Binding a nanobody to archaeal translation initiation factor 5A: a design review

The target is translation initiation factor 5A from Archaea; the sequence may be one domain of it.

Target sequence: MSKPSDLGSLKIGSYILLPHSDQPSGEPCRIVEYDTSKPGKHGAAKARIVAEGIFDGQKRPHVGPVSMQIHVPMINKKVGQIISMTGDTVQLMDSETFETIDVTLIDDEVQGKLENGQNVEYWVVMDKTKIMRIKT

Starting design, a nanobody (VHH), with both chains numbered sequentially as shown: QVQLVESGGGLVQAGGSLRLSCGASGTLFIILEMGWYRQASGKQRELVASIDEDGNTDYADSVKGRFTISRDNAKNTVYLQMNSLKPEDTAVYYCKAFVYTSGKFYDYWGQGTQVTVSS

Modelled complex:
Amino acid sequence: MSKPSDLGSLKIGSYILLPHSDQPSGEPCRIVEYDTSKPGKHGAAKARIVAEGIFDGQKRPHVGPVSMQIHVPMINKKVGQIISMTGDTVQLMDSETFETIDVTLIDDEVQGKLENGQNVEYWVVMDKTKIMRIKT
Amino acid sequence: QVQLVESGGGLVQAGGSLRLSCGASGTLFIILEMGWYRQASGKQRELVASIDEDGNTDYADSVKGRFTISRDNAKNTVYLQMNSLKPEDTAVYYCKAFVYTSGKFYDYWGQGTQVTVSS
């Protein structure tokens, strides 16, 4: 569910898996700051990034050689219709497969704005799911 | 704030060994890279060795094969094992840390430790 790439080929808006203590495969993040530097005349170029976790919103800095291999997660963007909301759980029906899923992670921009019957864009990345935005 | 404390410098005969240590202390910081720089009298400060959080190292050509940098993440400490020392290694050795704290990147430097290699 991810592909290798060079750190130097990424840019602001790129996705990256960064180390996480509770997840051996890493935490999927989106790069929000990206700079390159050279530590000396003979040193290899370094990328200095800040990435924000897709699911936890936490900013994570990272520095490494531009040639360093990293992994880019696959972002599965889907649409579902809200069929119920109970407590912290939103039940969606996927618009393509008609499968029903329960989602507890909701993006801050749509928190408190969800209503039954709405279509929402939700993301599946690795084994995590999050409602990202209201469609239409 | 982050503080860096170096130790392990001193006087040693050519061919000898020294181990430098640099410990980082402070609150709410992430160390992204640590390294050693040196400045001989009358010369510019130069990179000796660096190590990042993933263990990638970089060495000056003049020290490759003789010096080894290593890191103890639990102690926020970096070490420089200096073997086969030569008089031209005489310099003040500075620890540097590249740190993320309070949403920004900072460079922190130690006060330096003198290494003197006698012929």
């Amino acid at each position: 569910m991810s592909k290798p790439s060079d750190l130097g080929s990424l840019k602001i808006g790129s996705y990256i898996l960064l180390p996480h203590s509770d997840q051996p495969s890493g935490e999927p993040c989106r790069i929000v700051e990206y700079d390159t530097s050279k530590p000396g005349k003979h040193g290899a170029a370094k990328a200095r990034i800040v990435a924000e976790g897709i699911f936890d919103g936490q900013k994570r800095p990272h520095v490494g050689p531009v040639s360093m291999q990293i992994h880019v997660p696959m972002i599965n963007k889907k649409v579902g219709q809200i069929i119920s909301m109970t407590g912290d759980t939103v039940q969606l029906m996927d618009s393509e497969t008609f499968e029903t899923i329960d989602v507890t992670l909701i993006d801050d921009e749509v928190q408190g704005k969800l209503e039954n019957g709405q279509n929402v864009e939700y993301w599946v990345v690795m084994d995590k799911t999050k409602i990202m935005r209201i469609k239409t | 704030q982050v503080q860096l404390v170096e130790s392990g410098g001193g006087l040693v005969q050519a061919g000898g060994s020294l181990r430098l240590s640099c410990g980082a202390s402070g609150t709410l910081f992430i160390i992204l890279e640590m390294g050693w720089y040196r400045q001989a009298s009358g010369k510019q400060r130069e990179l000796v060795a660096s190590i990042d959080e993933d263990g990638n190292t970089d060495y000056a050509d003049s020290v490759k094969g003789r010096f080894t940098i290593s890191r103890d993440n639990a102690k926020n400490t970096v070490y420089l094992q200096m073997n086969s020392l030569k008089p031209e290694d005489t310099a003040v050795y500075y620890c540097k840390a590249f740190v993320y704290t309070s949403g920004k990147f900072y460079d922190y430097w130690g006060q330096g430790t003198q290494v003197t290699v006698s012929s």

Every structure and binding effect described here is a computer prediction; none has been measured in a laboratory.

1. The starting design is the first reference, and this mutant carries p.Asp54Leu + p.Asp58Ile, both in CDR2. In the reference, binder Asp54 hydrogen-bonds to target His62 and rests against Met68, while binder Asp58 makes only slight contact with target Pro39, Gly43 and Ala44. The pair is predicted to be harmful, and the reference stays. The model does not place either new side chain reliably. A plausible reason is that leucine, being nonpolar, cannot replace the hydrogen bond to His62, though the two substitutions are not separated here.

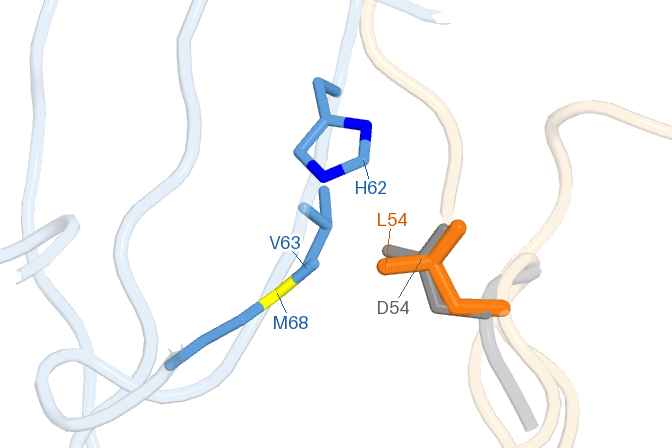
Binder p.Asp54Leu near target His62, Val63 and Met68, with the old side chain in gray, the new one in orange and the target in blue; the variant is laid onto the earlier pose. Each close-up shows one of several predicted models, with close polar atoms joined by dashes; the discussion ignores those that don't recur across predictions.

2. The next mutant has one CDR2 substitution, p.Asp52Thr. Binder Asp52 forms a salt bridge with target Lys46 in the reference. Predicted binding is reduced, so Asp52 is kept. No dependable contacts are predicted for the threonine. The probable cause is electrostatic: threonine is neutral and cannot pair with the positive charge of Lys46.

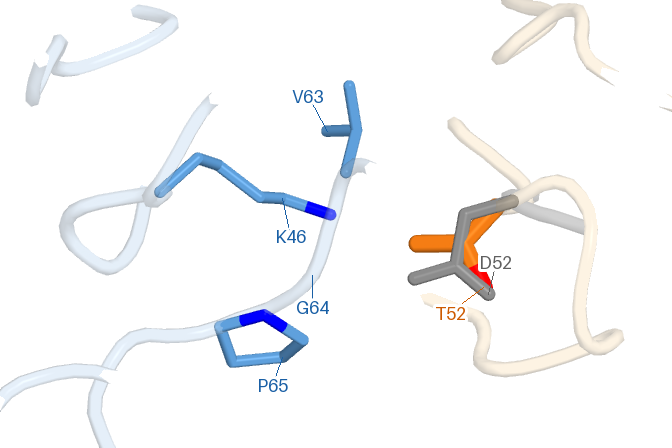
Binder p.Asp52Thr, laid onto the earlier pose, with target Lys46, Val63, Gly64 and Pro65.

3. In CDR3, p.Tyr100Arg replaces an aromatic residue with a positively charged one. The binder's Tyr100 lies against target Pro61 in the reference. By the score this mutant is inferior, and the reference is unchanged. Where the arginine goes is uncertain in the model. The loss may reflect the missing aromatic ring, which offers a proline a flat, nonpolar surface that arginine lacks.

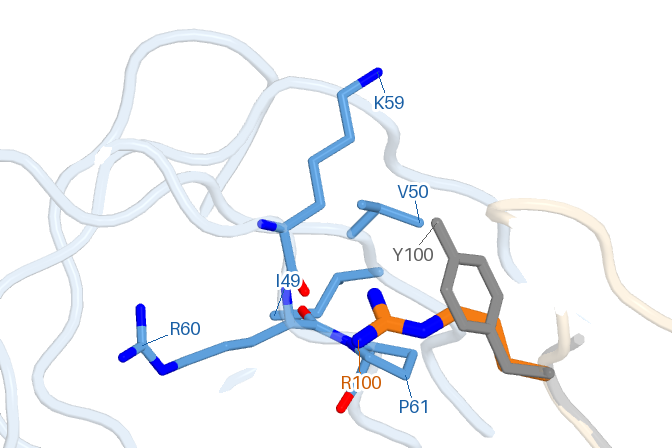
Binder p.Tyr100Arg, laid onto the earlier pose, beside target Ile49, Val50, Lys59, Arg60 and Pro61.

4. This mutant changes only position 58, at the edge of CDR2, with p.Asp58Thr. As before, the reference Asp58 has only a light touch on target Pro39, Gly43 and Ala44. The substitution is predicted to be harmful and is not carried forward. The threonine's own contacts cannot be read with confidence. So slight a starting contact does not explain the result, and the cause remains open.

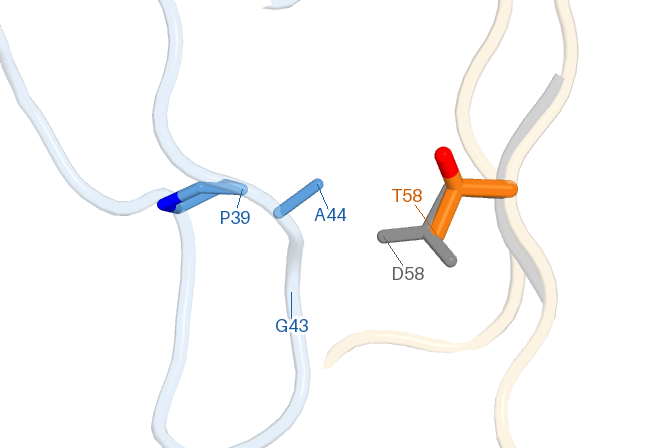
Binder p.Asp58Thr, laid onto the earlier pose, near target Pro39, Gly43 and Ala44.

5. Three substitutions come together here: p.Asp54Ala + p.Tyr59Asp + p.Phe105Pro. In the reference, binder Asp54 hydrogen-bonds to target His62 and touches Met68, Tyr59 has no steady target contact, and Phe105 in CDR3 covers target Val50 and Pro61. The mutant ranks below the reference, which is retained. None of the three new residues has a trustworthy modelled position. Proline is smaller than phenylalanine and has no aromatic ring, so lost nonpolar cover is one likely factor, but the result cannot be assigned to any single change.

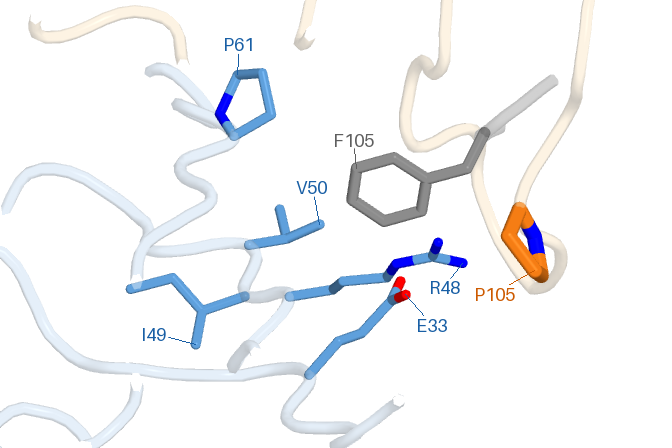
Binder p.Phe105Pro, laid onto the earlier pose, with target Glu33, Arg48, Ile49, Val50 and Pro61.

6. p.Leu32Ile is a small change in CDR1, exchanging one aliphatic side chain for another of equal size. Binder Leu32 sits against target Pro61 and Val63 in the reference. Predicted binding is reduced, and leucine stays. The model is unsure of the isoleucine's contacts. Because size and polarity hardly differ, the shape of the side chain may be what matters, since isoleucine branches closer to the backbone.

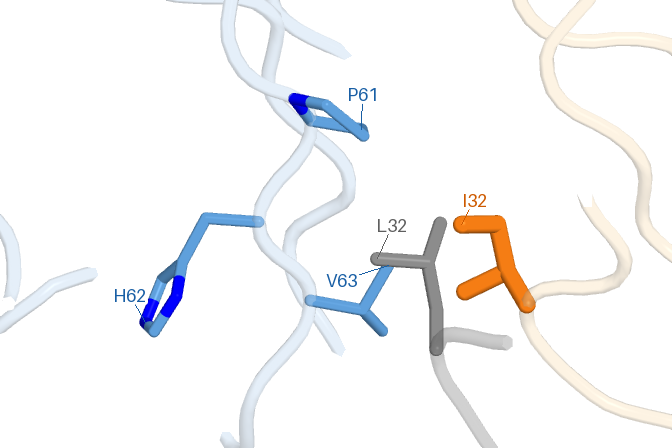
Binder p.Leu32Ile with target Pro61, His62 and Val63.

7. The same CDR1 position is cut back further by p.Leu32Ala. The residue removed is again the binder leucine that meets target Pro61 and Val63. This mutant too is inferior by the score, leaving the reference as it was. No clear contacts emerge for the alanine. Its side chain is a single methyl group, so it probably leaves part of the nonpolar surface uncovered.

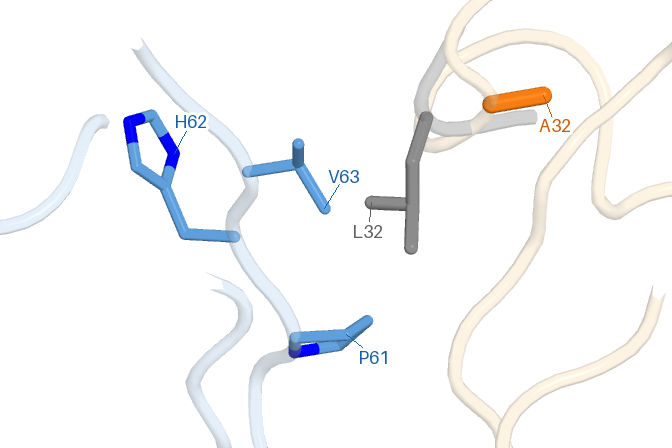
Binder p.Leu32Ala, laid onto the earlier pose, with target Pro61, His62 and Val63.

8. This mutant combines p.Leu32Tyr + p.Phe98Met + p.Tyr100Asn. In the reference, binder Leu32 contacts target Pro61 and Val63, Phe98 lies over target Arg48 and Val63, and Tyr100 meets target Pro61. The combination is predicted to be harmful and is set aside. All three replacements lack a dependable placement. Asparagine is small and polar, a poor chemical match for Pro61, and that may contribute; the other two substitutions could matter as much.

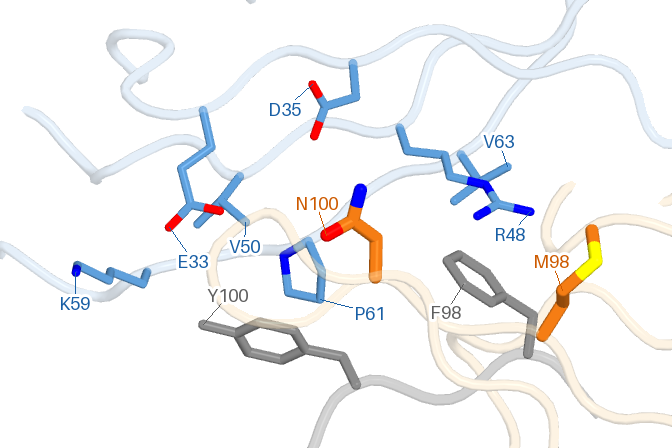
Binder p.Tyr100Asn and p.Phe98Met, laid onto the earlier pose, among target Glu33, Asp35, Arg48, Val50, Lys59, Pro61 and Val63.

9. Here p.Leu32Ile is paired with p.Tyr100Trp, which puts a larger aromatic side chain in CDR3. Both original binder residues touch target Pro61, and Leu32 also reaches Val63. Predicted binding falls below that of the reference, so neither substitution is kept. The new contacts are not resolved. Since p.Leu32Ile is harmful by itself in this same reference, it may account for the result, which therefore says little about tryptophan.

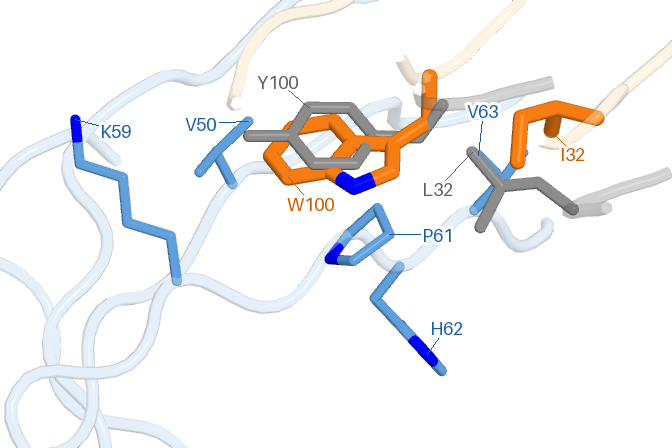
Binder p.Tyr100Trp and p.Leu32Ile with target Val50, Lys59, Pro61, His62 and Val63.

10. The pair p.Asn56Tyr + p.Tyr100Phe adds an aromatic ring in CDR2 and removes a hydroxyl group in CDR3. Binder Asn56 rests on target Pro65 in the reference, and Tyr100 on target Pro61. The mutant is inferior to the reference and goes no further. Neither new ring is positioned with confidence. Both replacements are aromatic and suited in principle to prolines, so the contacts offer no explanation, and the two effects remain entangled.

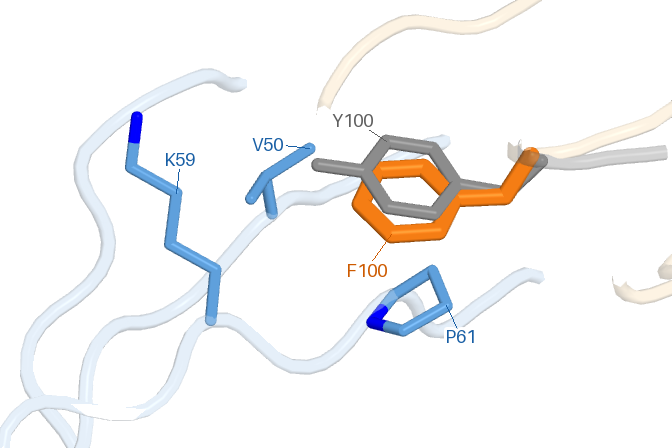
Binder p.Tyr100Phe with target Val50, Lys59 and Pro61.

11. Three loop residues change in p.Leu32Phe + p.Asp54Glu + p.Asp58Asn. The reference has binder Leu32 on target Pro61 and Val63, Asp54 hydrogen-bonded to His62 and touching Met68, and Asp58 grazing Pro39, Gly43 and Ala44. Taken together, the substitutions are predicted to be harmful; the reference holds. The model offers no firm contacts for them. Glutamate keeps the charge of Asp54 but is longer, so a disturbed fit at His62 is possible, though unproven in a triple mutant.

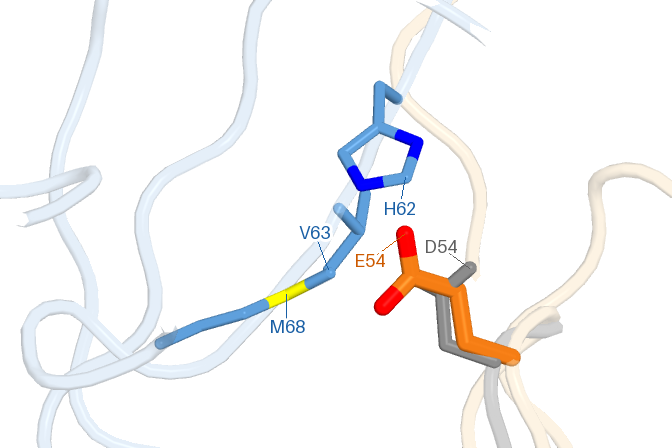
Binder p.Asp54Glu, laid onto the earlier pose, near target His62, Val63 and Met68.

12. Another triple mutant carries p.Asp54Gln + p.Asn56Phe + p.Tyr100Leu. The original binder residues hydrogen-bond to target His62 and touch Met68 (Asp54), lie on Pro65 (Asn56) and lie on Pro61 (Tyr100). The score places it below the reference, which is not replaced. How the new side chains meet the target is unclear. Leucine is nonpolar but gives up the aromatic ring facing Pro61, which may cost something; the share of each substitution is unknown.

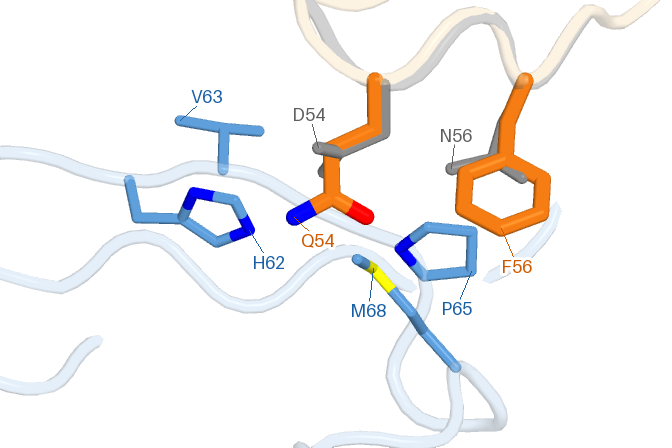
Binder p.Asp54Gln and p.Asn56Phe, laid onto the earlier pose, with target His62, Val63, Pro65 and Met68.

13. Two acidic binder residues are replaced in p.Glu33Leu + p.Glu53Pro. In the reference, Glu33 in CDR1 forms a salt bridge with target Lys46, and Glu53 in CDR2 hydrogen-bonds to target His62 and lies against it. Predicted binding is reduced, and both glutamates remain. Neither replacement has a reliable modelled contact. Leucine carries no charge to pair with Lys46, a likely part of the loss, although the proline change is not tested separately.

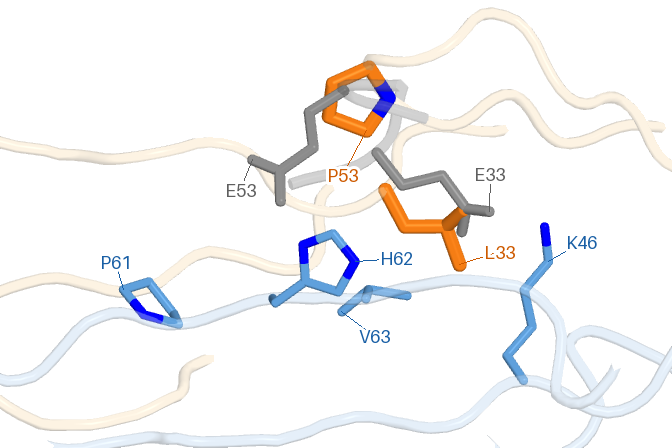
Binder p.Glu53Pro and p.Glu33Leu with target Lys46, Pro61, His62 and Val63.

14. This mutant joins p.Asp54Tyr + p.Phe98Leu + p.Tyr100Trp. The reference residues are binder Asp54, hydrogen-bonded to target His62 and touching Met68; Phe98, on target Arg48 and Val63; and Tyr100, on target Pro61. The triple mutant is predicted to be helpful and becomes the new reference. Tyr54 keeps the hydrogen bond to His62 and now lies against both His62 and Met68. Leu98 retains the contacts of Phe98, Trp100 spreads over Val50, Lys59 and Pro61, and the unchanged Phe105 gains Arg48, Ile49 and Val63. In exchange, binder Ile30 leaves Pro61, Asp52 loses its salt bridge with Lys46, and Glu53 its hydrogen bond to His62. The broader aromatic cover probably outweighs these losses, but no one substitution can claim the gain.

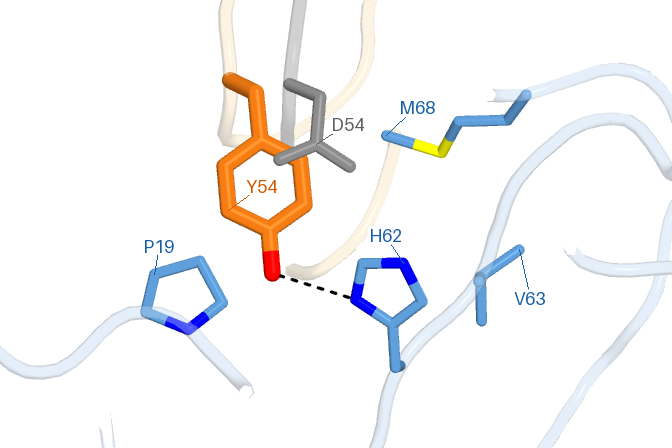
Binder p.Asp54Tyr with target Pro19, His62, Val63 and Met68.

15. On the new reference, p.Thr101Gln changes a CDR3 residue next to Trp100. Binder Thr101 has no steady contact with the target. The mutant is superior by the score, and Gln101 is carried forward. The glutamine makes no steady target contact either. The contacts therefore do not explain the improvement; an indirect effect on the loop is possible, but nothing in the model demonstrates it.

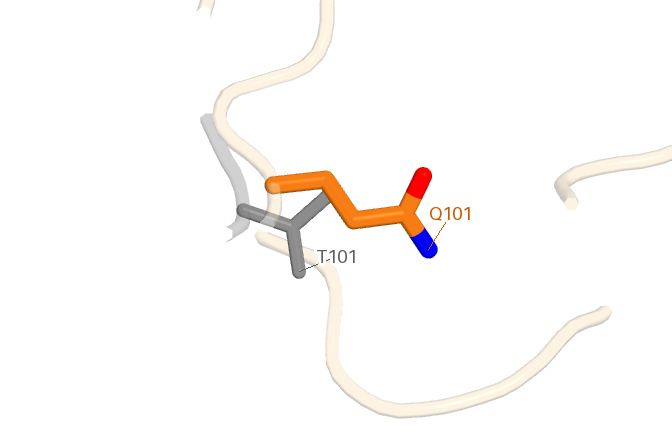
Binder p.Thr101Gln, with no target residue close enough to be drawn.

16. p.Leu32Tyr returns to CDR1, now alone and in the updated reference, where binder Leu32 touches target Pro61. The substitution is predicted to be harmful, and Leu32 is retained. Here the model does show contacts: Tyr32 meets both Pro61 and Val63, and binder Asp52 regains its salt bridge with target Lys46, while Phe105 loses Ile49. On paper that looks like a fair trade, so the contacts do not account for the lower rank. A strained fit around the bulkier ring is only a possibility.

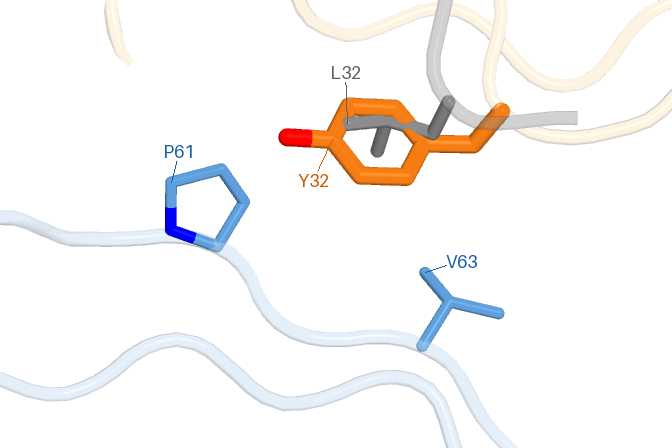
Binder p.Leu32Tyr with target Pro61 and Val63.

17. Two CDR2 substitutions are combined in p.Asp52Thr + p.Asn56Tyr. In the current reference, neither binder Asp52 nor Asn56 has a steady target contact. The pair is predicted to be helpful, and this mutant becomes the reference. Tyr56 now covers target Pro65 and Met68, while Thr52 makes only faint contact with Lys46 and Val63. Nearby, binder Ser50 gains a hydrogen bond to Lys46, and the side chain of Tyr54 bonds to the backbone of target His20. Binder Lys96 no longer sits close to the like charge of target Arg48, though Phe105 gives up Ile49 and Val63. The large new aromatic surface of Tyr56 is a reasonable explanation, but the two changes are not separated.

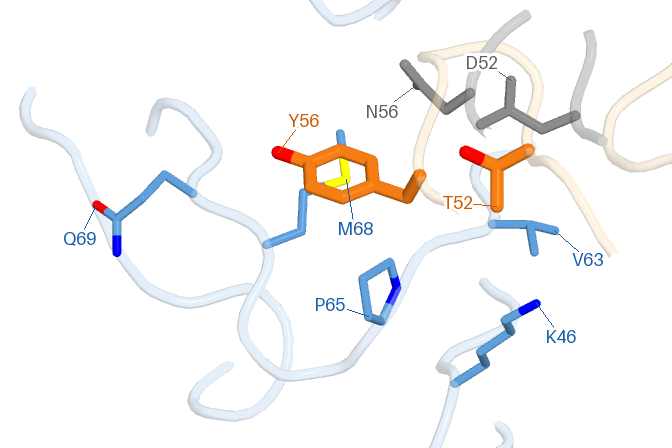
Binder p.Asn56Tyr and p.Asp52Thr with target Lys46, Val63, Pro65, Met68 and Gln69.

18. The mutant p.Ser50Gly + p.Phe105Met alters one CDR2 and one CDR3 residue. In the reference, binder Ser50 hydrogen-bonds to target Lys46, and Phe105 covers target Arg48, Val50 and Pro61. Predicted binding is reduced, and both original residues stay. Gly50 has no steady target contact, and Met105 keeps Arg48 and Pro61 but loses Val50. Binder Tyr54 trades His20 for Pro19, and Lys96 again comes near Arg48. Glycine has no side chain to bond with Lys46, which probably contributes, alongside whatever the methionine costs.

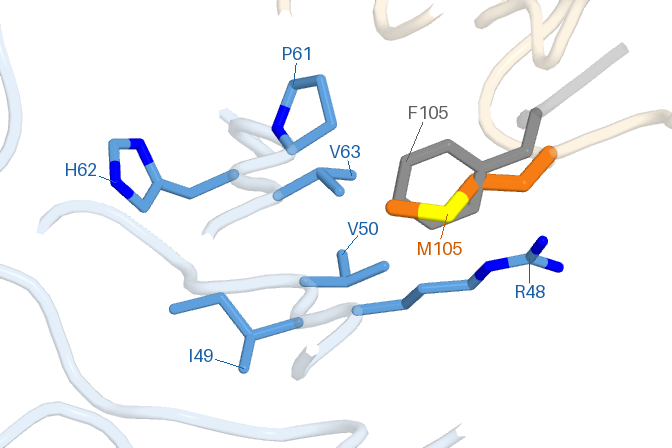
Binder p.Phe105Met with target Arg48, Ile49, Val50, Pro61, His62 and Val63.

The best design overall is the p.Asp52Thr + p.Asn56Tyr mutant, which also carries p.Asp54Tyr, p.Phe98Leu, p.Tyr100Trp and p.Thr101Gln. It is predicted to be far better than the starting design, with moderate confidence in its modelled interface.

Best design: QVQLVESGGGLVQAGGSLRLSCGASGTLFIILEMGWYRQASGKQRELVASITEYGYTDYADSVKGRFTISRDNAKNTVYLQMNSLKPEDTAVYYCKALVWQSGKFYDYWGQGTQVTVSS

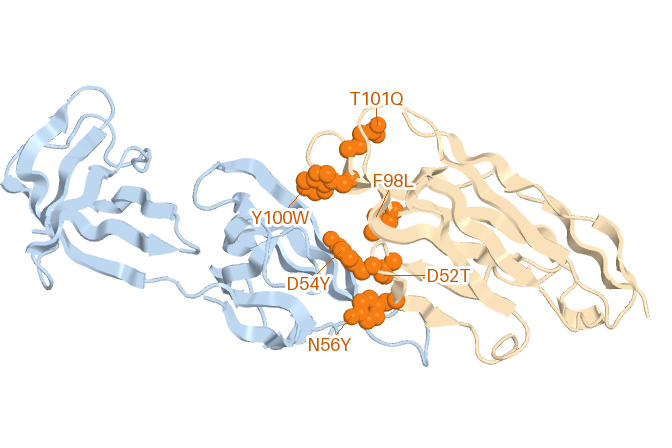
The whole complex, with the target in pale blue, the binder in pale orange and the side chains that differ from the starting design as orange spheres.

What the predictions favor against this target is a mostly nonpolar, aromatic surface flanked by a few polar contacts. At binder position 32, leucine facing target Pro61 and Val63 is the safest choice: isoleucine and alanine are each harmful alone, as is tyrosine in the later reference. Position 100 appears to want a broad aromatic side chain over Val50, Lys59 and Pro61. Tryptophan belongs to the best design, but it was never tested alone and also appears in a weaker pair; arginine alone is harmful. Phenylalanine at 105 suits Arg48, Val50 and Pro61, and the mutants that replace it with proline or methionine both lose ground, though always with other changes present.

In CDR2, tyrosines at 54 and 56 cover His62, Met68 and Pro65, and Tyr54 also reaches His20. Their support comes from combinations, and Tyr56 did not help when paired with p.Tyr100Phe in the starting design. Leucine at 98 keeps contact with Arg48 and Val63, again without an isolated test.

Lys46 calls for a negative or hydrogen-bonding partner. Glu33 and Ser50 fill that role in the best design, and the mutants that lose either one rank lower, each alongside a second change. Asp52 depends on context: replacing it is harmful while it pairs with Lys46, but threonine is tolerated, together with Tyr56, once that salt bridge is gone. Asp58 is best left alone, although its slight contacts do not show why. The predictions also advise against shrinking the nonpolar contacts, placing a positive charge at position 100, or trading away a partner of Lys46 without a replacement.